# Reading an antibody interface at an aromatic chain end

The last residue of this target is a phenylalanine, and it closes a run of five aromatic residues in a row. Next to that greasy tail stands a cluster of lysines and arginines, so an antibody that settles here meets oily rings and positive charge side by side.

The target is a putative endonuclease from Bacteria; the sequence shown may be one domain of it. The binder is an antibody Fv, with a heavy chain (H:) and a light chain (L:). All structures and outcomes here are computed, not measured, and whether any of these designs really binds is unknown.

Target sequence: MNATFYILYSNDADKYYIGHTTEPIKERLRKHLSNHDGFTAKYKDWTIIYTEEYATKELAYQRERQVKAWKSRKKIARFFFYF

Starting design: VH: QVQLPESGPRLVKPSETLSLTCSVSGESITAGSVSLTWIRQHPGKGLEWIGNIYLFGFTDYSPSLKTRLTISIDTSKNQFYLRLNSATAADTAVYYCAREDGSEPGSPSGLRGMGVWGQGTTVTVSS VL: DIVMTQSPLSLPVTPGEPASISCRSSQSLLDSDGINYLDWYLQKPGQSPQLLIYLASKRASGVPDRFSGSGSGTYFTLKISRVEAEDVGVYYCMQSLEDPDTFGQGTKVEIK

Predicted starting complex, target first:
């Protein structure tokens, strides 16, 4: 089953969100915007800024963990927020 | 060839806002850059990084300037901007804009350093 | 902040001879991705800085092969195999591992 590693960004929050999904990415975004209790629920301007496709959920999750382990806004910016 | 001319007032009074524009010419501001950067150089001193702006307006600022600093972009005008509030004499410097080129999002090897620089503009903060 | 220390601060050179500039960082610039986030710039008299070397050892486009960078971790070297008159100016190392990006204090290279 294919899976997507993704990053969202909100200008209003000045924050990014890192995740993975086996759902279509636009459907996953729609759920982020409608979720009353999630980290992303406070802001309505979340957009998809980056995706990578993987053959399995386990690979996409491994990428998510790798990138989260950077704990570096600078690396996130320089690796994913390209013009 | 890509050029990054800086422009703005050369004299700023203390407590006022220092505002500069970097104009990107020769190609679109959205053409393959990692980031757009402001650097300054105080008289007789070395280089000081001020901050970057990335896609979607994502910014990183020098911690010492963060509370006074705004970097912004207008892609329709092919320009990005520096705004530094509450200017003091310590902000007197030559200001450069620069562009880091990039090729592969998500790849460490896509970083190329700041390969394109403006000519610099001198700003004096004085009464 | 990561402190970058260059040596020497002044380097008089004779054209045709080699030159070497060192740069030491207060903490390792080698990240878990195996990359050293260290660049070298040259600011010629009256000009803007120009990129010479990125990621410790890679030459920027248009930079002559007499320039080479090496090193890892906390110690880096820029070498010029045969100095030319056009190589005069102030050389800076810069780290981009952590904000704020920080430069060394500069090494002024001038003809003897």
């Amino acid at each position: 089953m294919n899976a997507t590693f993704y990053i969202l960004y909100s200008n209003d929050a000045d924050k990014y969100y890192i995740g993975h999904t086996t759902e279509p990415i636009k459907e996953r975004l729609r759920k982020h915007l409608s979720n009353h209790d999630g980290f992303t629920a406070k802001y309505k301007d979340w957009t998809i800024i980056y995706t990578e496709e993987y053959a399995t959920k386990e690979l996409a999750y491994q990428r998510e963990r790798q990138v989260k382990a950077w704990k570096s806004r600078k690396k996130i910016a320089r690796f994913f927020f390209y013009f | 060839q890509v050029q990054l001319p800086e422009s703005g007032p050369r004299l700023v009074k203390p407590s006022e806002t220092l505002s500069l524009t970097c104009s990107v010419s020769g190609e679109s501001i959205t053409a393959g850059s990692v980031s757009l950067t402001w650097i300054r150089q105080h008289p007789g001193k070395g280089l000081e990084w001020i901050g970057n702006i990335y896609l979607f307006g994502f910014t990183d600022y020098s911690p010492s300037l963060k509370t006074r600093l705004t970097i912004s972009i207008d892609t329709s005008k092919n320009q990005f901007y520096l705004r530094l509030n509450s200017a003091t004499a310590a902000d007197t410097a030559v200001y450069y804009c620069a562009r880091e080129d990039g090729s592969e999002p998500g790849s460490p090897s896509g970083l190329r350093g700041m390969g394109v620089w403006g000519q610099g503009t001198t700003v004096t903060v004085s009464s | 902040d990561i402190v970058m220390t260059q040596s020497p601060l002044s380097l008089p050179v004779t054209p045709g001879e080699p030159a070497s500039i060192s740069c030491r960082s207060s903490q390792s610039l080698l990240d878990s991705d195996g990359i050293n986030y260290l660049d070298w710039y040259l600011q010629k008299p009256g000009q803007s800085p120009q990129l010479l070397i990125y990621l410790a050892s890679k030459r920027a486009s248009g930079v002559p092969d007499r320039f080479s960078g090496s090193g890892s971790g906390t110690y880096f070297t820029l070498k010029i195999s045969r100095v030319e008159a056009e190589d005069v100016g102030v050389y800076y190392c810069m780290q981009s591992l952590e904000d704020p990006d920080t430069f060394g204090q500069g090494t002024k290279v001038e003809i003897k």

Numbering simply runs along each chain and follows no antibody scheme. The tail is target F79, F80, F81, Y82 and F83, and the basic cluster is target R73, K74, K75 and R78. Each candidate makes one change to the template, the best design so far. A candidate that scores above the template replaces it; otherwise the template stays. Try to guess each answer before reading on.

## CDR-H2, over the helix and the tail

What happens when a tyrosine in CDR-H2 becomes asparagine, H:Y54N? The candidate ranks far lower than the template, which stays as it is. In the template, H:Y54 lies against target A77, R78 and F81. With H:N54 the prediction gives no dependable placement of the complex, so there are no new contacts to compare. A likely reason is that asparagine, small and polar, cannot replace the broad aromatic surface of tyrosine.

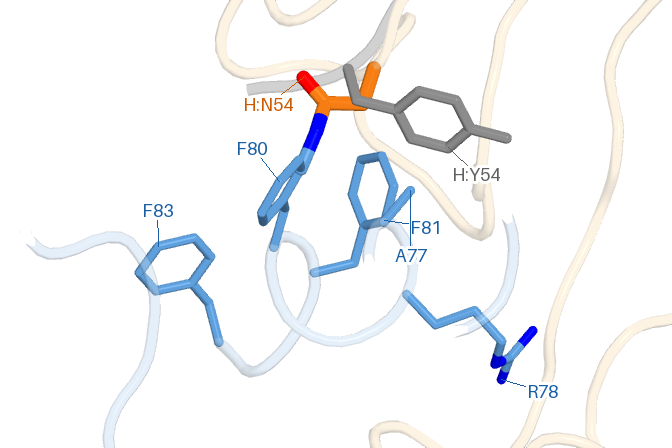
Close-up of H:Y54N, with the old side chain gray, the new one orange, and target A77, R78, F80, F81 and F83 blue. Only one of the repeated predictions is pictured each time, with dashes for its possible hydrogen bonds; the text goes by what most predictions agree on, which may be fewer bonds.

Three positions along the same loop, what does an asparagine do in place of glycine, H:G57N? It scores far above the template and becomes the new template. The contacts do not explain why: glycine and asparagine alike make only slight contact with target Y9 and N11. Nearby, H:F56 now rests on target F81 instead of Y9, and H:G106 loses its backbone hydrogen bonds to target R63 and F79. The gain comes despite those losses.

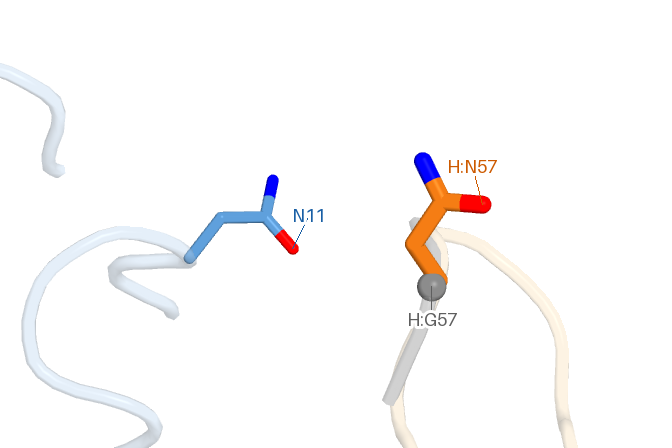
Close-up of H:G57N, with target N11 drawn.

## CDR-L3, at the arginine

Can a serine in CDR-L3 give way to proline, L:S96P? This candidate is a far poorer predicted binder, and the template is kept. L:S96 holds target R78 twice, through a backbone hydrogen bond and through one from its side chain. L:P96 keeps the backbone bond but can only lie against the arginine with its ring. Losing the polar hydroxyl probably hurts, although H:D60 gains a salt bridge with target K74.

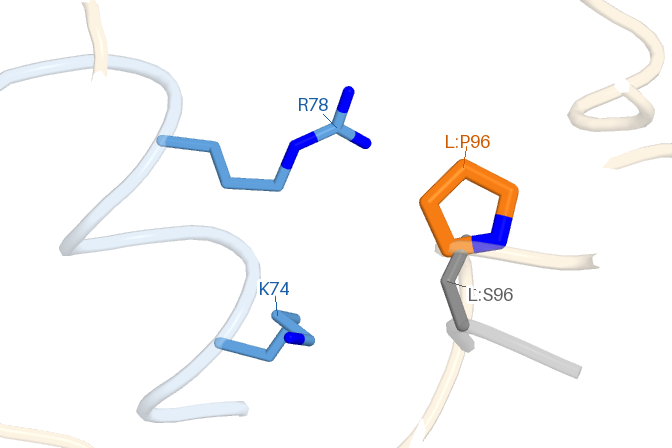
Close-up of L:S96P, with target K74 and R78 drawn.

## CDR-H1, at the end of the chain

Is there room for a bigger, oilier side chain in CDR-H1, with H:S33L? The candidate ranks far below the template, which does not change. Position 33 still pairs backbone to backbone with target F83 and still touches its ring. The neighboring H:L36, however, loses its own contact with F83. This suggests that leucine is too bulky here and crowds a spot already in use.

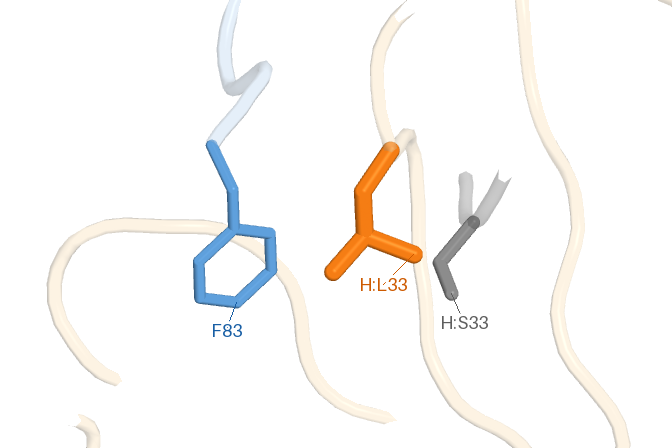
Close-up of H:S33L, with target F83 drawn.

What if that neighbor is trimmed instead, H:L36V? Again the score falls far below the template's, and the change is dropped. H:L36 rests on target F83, while the shorter H:V36 has no steady contact with the target at all. Valine is just as oily, so reach is the likelier problem. New contacts elsewhere, such as binder H:F80 against target F83, do not make up for it.

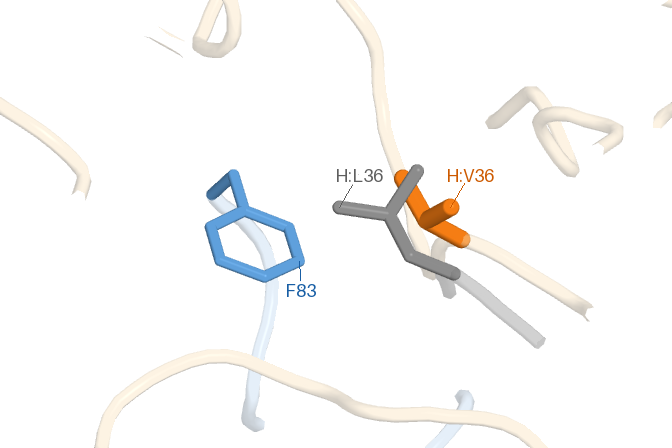
Close-up of H:L36V, with target F83 drawn.

## CDR-L3 again, at the lysine

How much does a negative charge matter in CDR-L3, if aspartate becomes asparagine, L:D101N? The result is a much poorer predicted binder, and the template stands. L:D101 forms a salt bridge with target K74; L:N101 is nearly the same size but neutral, and manages only a hydrogen bond. The lost charge is the plainest explanation. H:T59 also loses its backbone hydrogen bond to target R73, which may add to the drop.

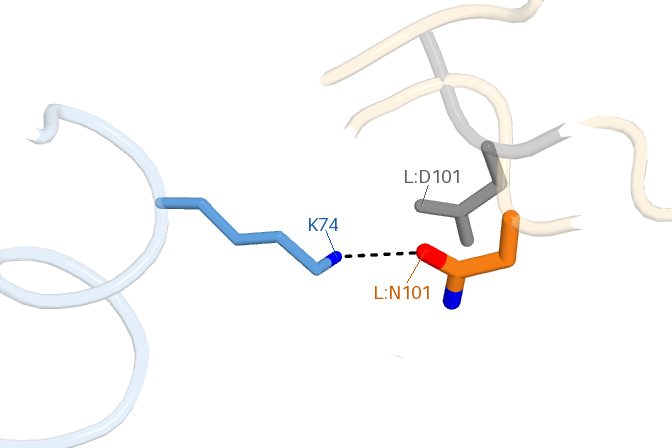
Close-up of L:D101N, with target K74 drawn.

## CDR-H3, beside the tail

What does a side chain add where CDR-H3 has only a glycine, H:G106V? The candidate scores above the template, by a plain margin, and takes its place. H:G106 makes only slight contact with target F79 and Y82, whereas H:V106 lies firmly against both. A small oily group probably suits these aromatic neighbors. H:L111 also picks up target F79, while H:P105 lets go of Y82.

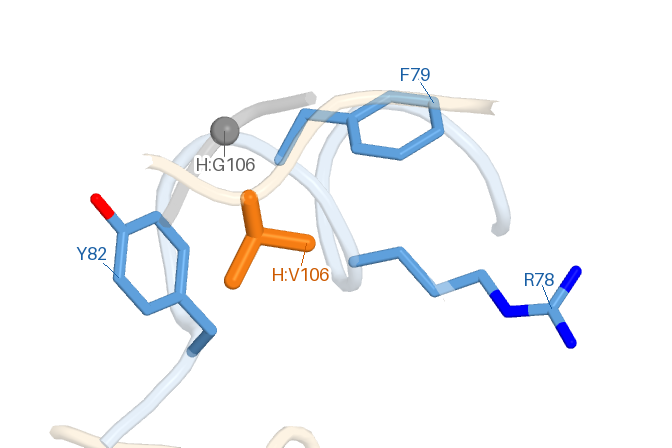
Close-up of H:G106V, with target R78, F79 and Y82 drawn.

## CDR-H2 again, from ring to charge

Does CDR-H2 need a ring at position 56, or will leucine do, H:F56L? The candidate ranks lower than the template, which is retained. The listed contacts are identical: both residues make a backbone hydrogen bond to target N11 and sit against target I49 and F81. Contacts alone therefore do not explain the drop, though leucine's lack of an aromatic face may.

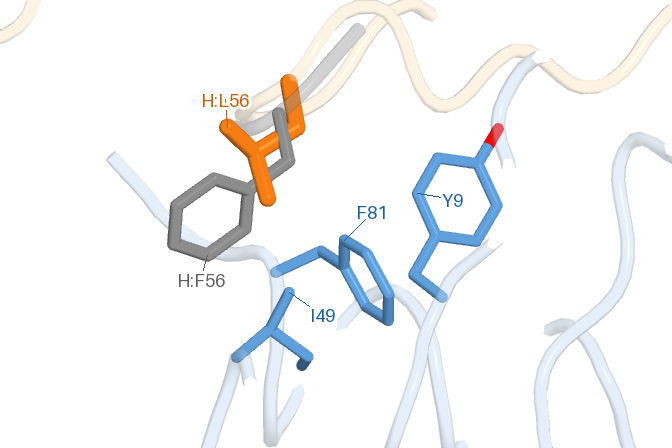
Close-up of H:F56L, with target Y9, I49 and F81 drawn.

What if the aspartate near the end of this loop loses its charge, H:D60L? The candidate ranks level with the template, so nothing is carried forward. H:D60 forms a salt bridge with target R73, and H:L60 lies along R73 and K74 instead. The long carbon chains of arginine and lysine can offer leucine some oily surface, which may offset the lost charge. Elsewhere, L:D99 loses its salt bridge with K74 while L:S96 gains a backbone hydrogen bond to it.

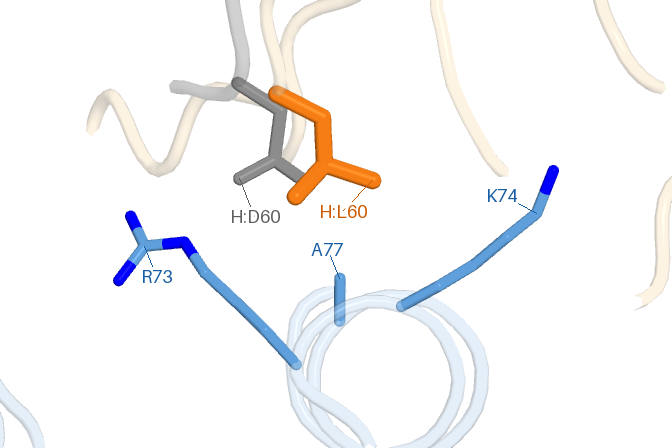
Close-up of H:D60L, with target R73, K74 and A77 drawn.

## The loops around the tail

Does one methyl group matter in CDR-H1, with H:T30S? Template and candidate score about equally, and the template stays. Threonine and serine both touch target F83, and no other contact shifts. The two side chains are so alike that the small loss of surface seems not to count.

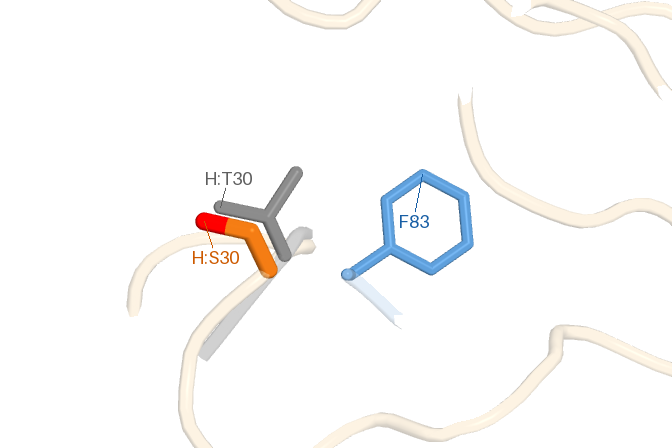
Close-up of H:T30S, with target F83 drawn.

How much of the leucine in CDR-H2 is needed, if it is cut back to alanine, H:L55A? There is no clear difference in rank, and the template remains. H:L55 pairs backbone to backbone with target F81 and rests on F81 and F83. H:A55 keeps the pairing and the touch on F83 but loses the side-chain contact with F81. The backbone bond may matter more here than the bulk.

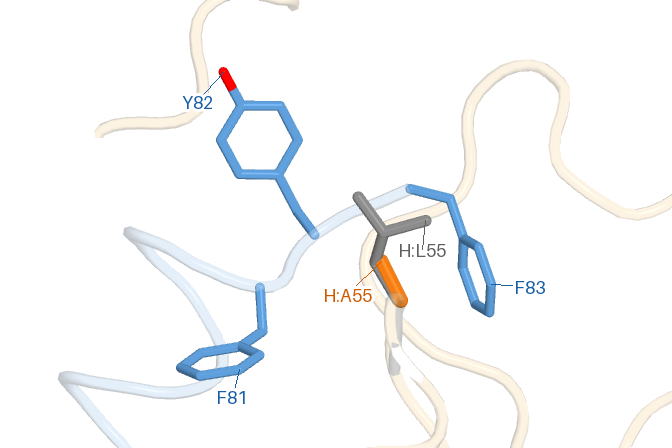
Close-up of H:L55A, with target F81, Y82 and F83 drawn.

Can the ring at position 56 carry a hydroxyl, H:F56Y? The candidate scores on a par with the template, which is kept. H:Y56 repeats every contact of H:F56: the backbone hydrogen bond to target N11, and the packing against I49 and F81. The aromatic ring is still there, and the added hydroxyl seems to bring neither help nor harm.

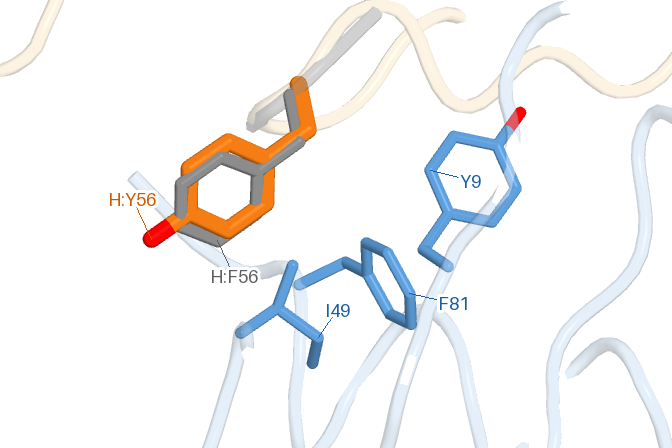
Close-up of H:F56Y, with target Y9, I49 and F81 drawn.

And the reverse in CDR-L1, where a tyrosine loses its hydroxyl, L:Y37F? No real change in score follows, and the template holds. L:Y37 only grazes target K75, R78 and F79, while L:F37 settles against R78. L:S32 also gains a hydrogen bond to K75. The hydroxyl appears dispensable, as the aromatic ring remains.

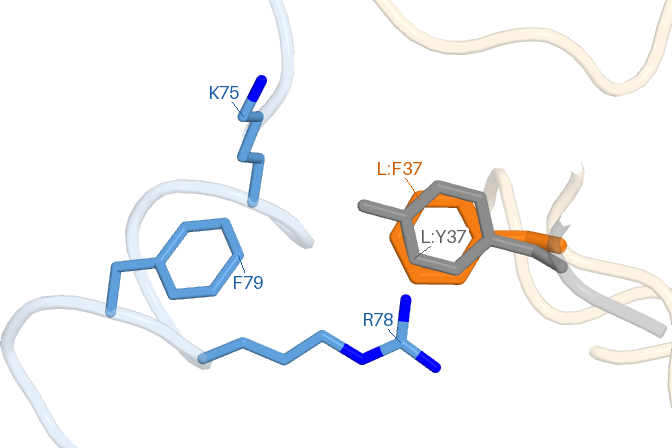
Close-up of L:Y37F, with target K75, R78 and F79 drawn.

What if position 33 in CDR-H1 gets smaller, with H:S33A? The candidate matches the template in rank, and the template stays put. H:A33 keeps both the backbone pairing with target F83 and the contact with its ring. Serine's hydroxyl is not needed for either, it seems, and alanine is small enough to avoid crowding.

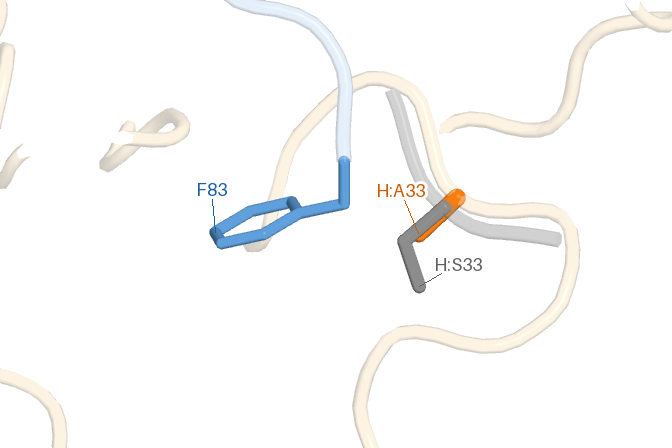
Close-up of H:S33A, with target F83 drawn.

Will position 56 take the largest aromatic side chain, H:F56W? Its score is close to the template's, so the template is unchanged. H:W56 still bonds through its backbone to target N11 and still lies against I49 and F81. The extra size seems to be tolerated without being rewarded.

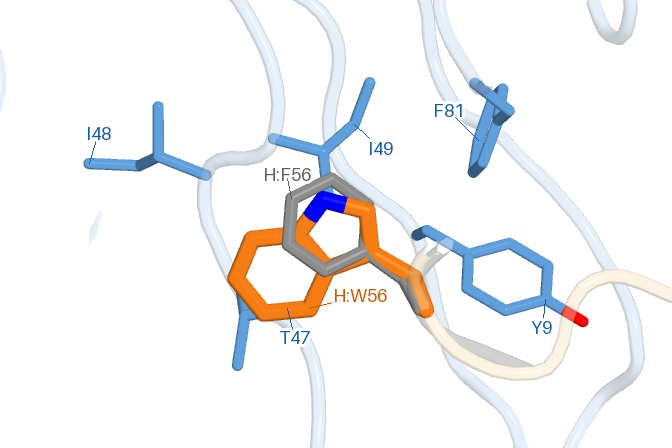
Close-up of H:F56W, with target Y9, T47, I48, I49 and F81 drawn.

Finally, what does proline do at position 55, H:L55P? It ranks far lower, and the template stands. H:P55 touches target F81, Y82 and F83, more of the tail than leucine does, yet the backbone pairing with F81 is gone. Proline's ring restricts the backbone, which is the likely cause. H:V34 also loses its contact with Y82.

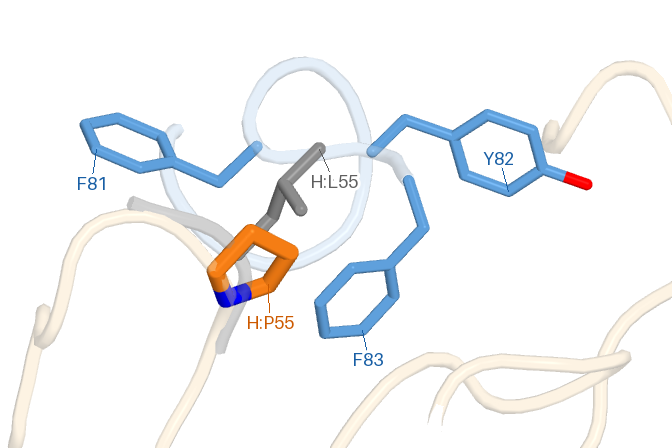
Close-up of H:L55P, with target F81, Y82 and F83 drawn.

## The design that results

The best design is the starting one plus H:G57N + H:G106V, and it scores far above the start.

Final design: VH: QVQLPESGPRLVKPSETLSLTCSVSGESITAGSVSLTWIRQHPGKGLEWIGNIYLFNFTDYSPSLKTRLTISIDTSKNQFYLRLNSATAADTAVYYCAREDGSEPVSPSGLRGMGVWGQGTTVTVSS VL: DIVMTQSPLSLPVTPGEPASISCRSSQSLLDSDGINYLDWYLQKPGQSPQLLIYLASKRASGVPDRFSGSGSGTYFTLKISRVEAEDVGVYYCMQSLEDPDTFGQGTKVEIK

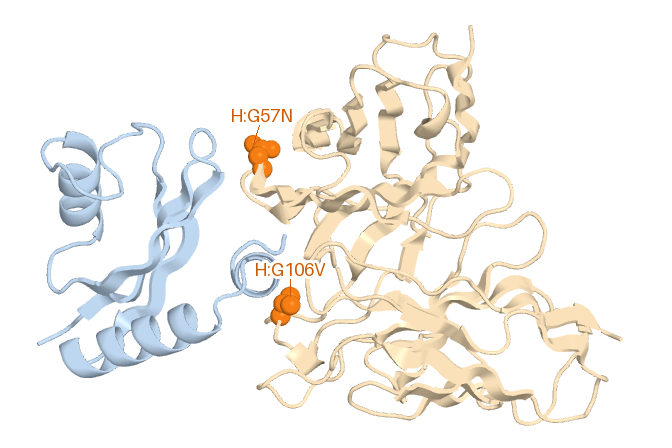
The whole final complex, target pale blue and binder pale orange, with the side chains that differ from the start as orange spheres.

## What this target wants from a binder

For the aromatic tail, the predictions favor a close, oily fit with its backbone pairings intact. At H:33 they favor a small residue, serine or alanine, over leucine. At H:36 they favor leucine, which reaches target F83, over valine. Position H:55 can shrink to alanine, but proline is best avoided. H:54 does far better as tyrosine than as asparagine, and H:56 favors an aromatic ring, whether phenylalanine, tyrosine or tryptophan. Valine at H:106 is preferred to glycine.

For the basic cluster, they favor a negative charge at L:101, facing target K74, and serine rather than proline at L:96, facing R78. Charge is not needed everywhere, since H:60 scores alike as aspartate or leucine. H:30 and L:37 also accept their close relatives.

Asparagine at H:57 is strongly favored over glycine, but for reasons the contacts do not show. Other contacts, such as H:F58 on the tail and helix, H:E100 with R78, and L:D31 and L:D33 with K75, look sensible but were never varied, so their importance remains open.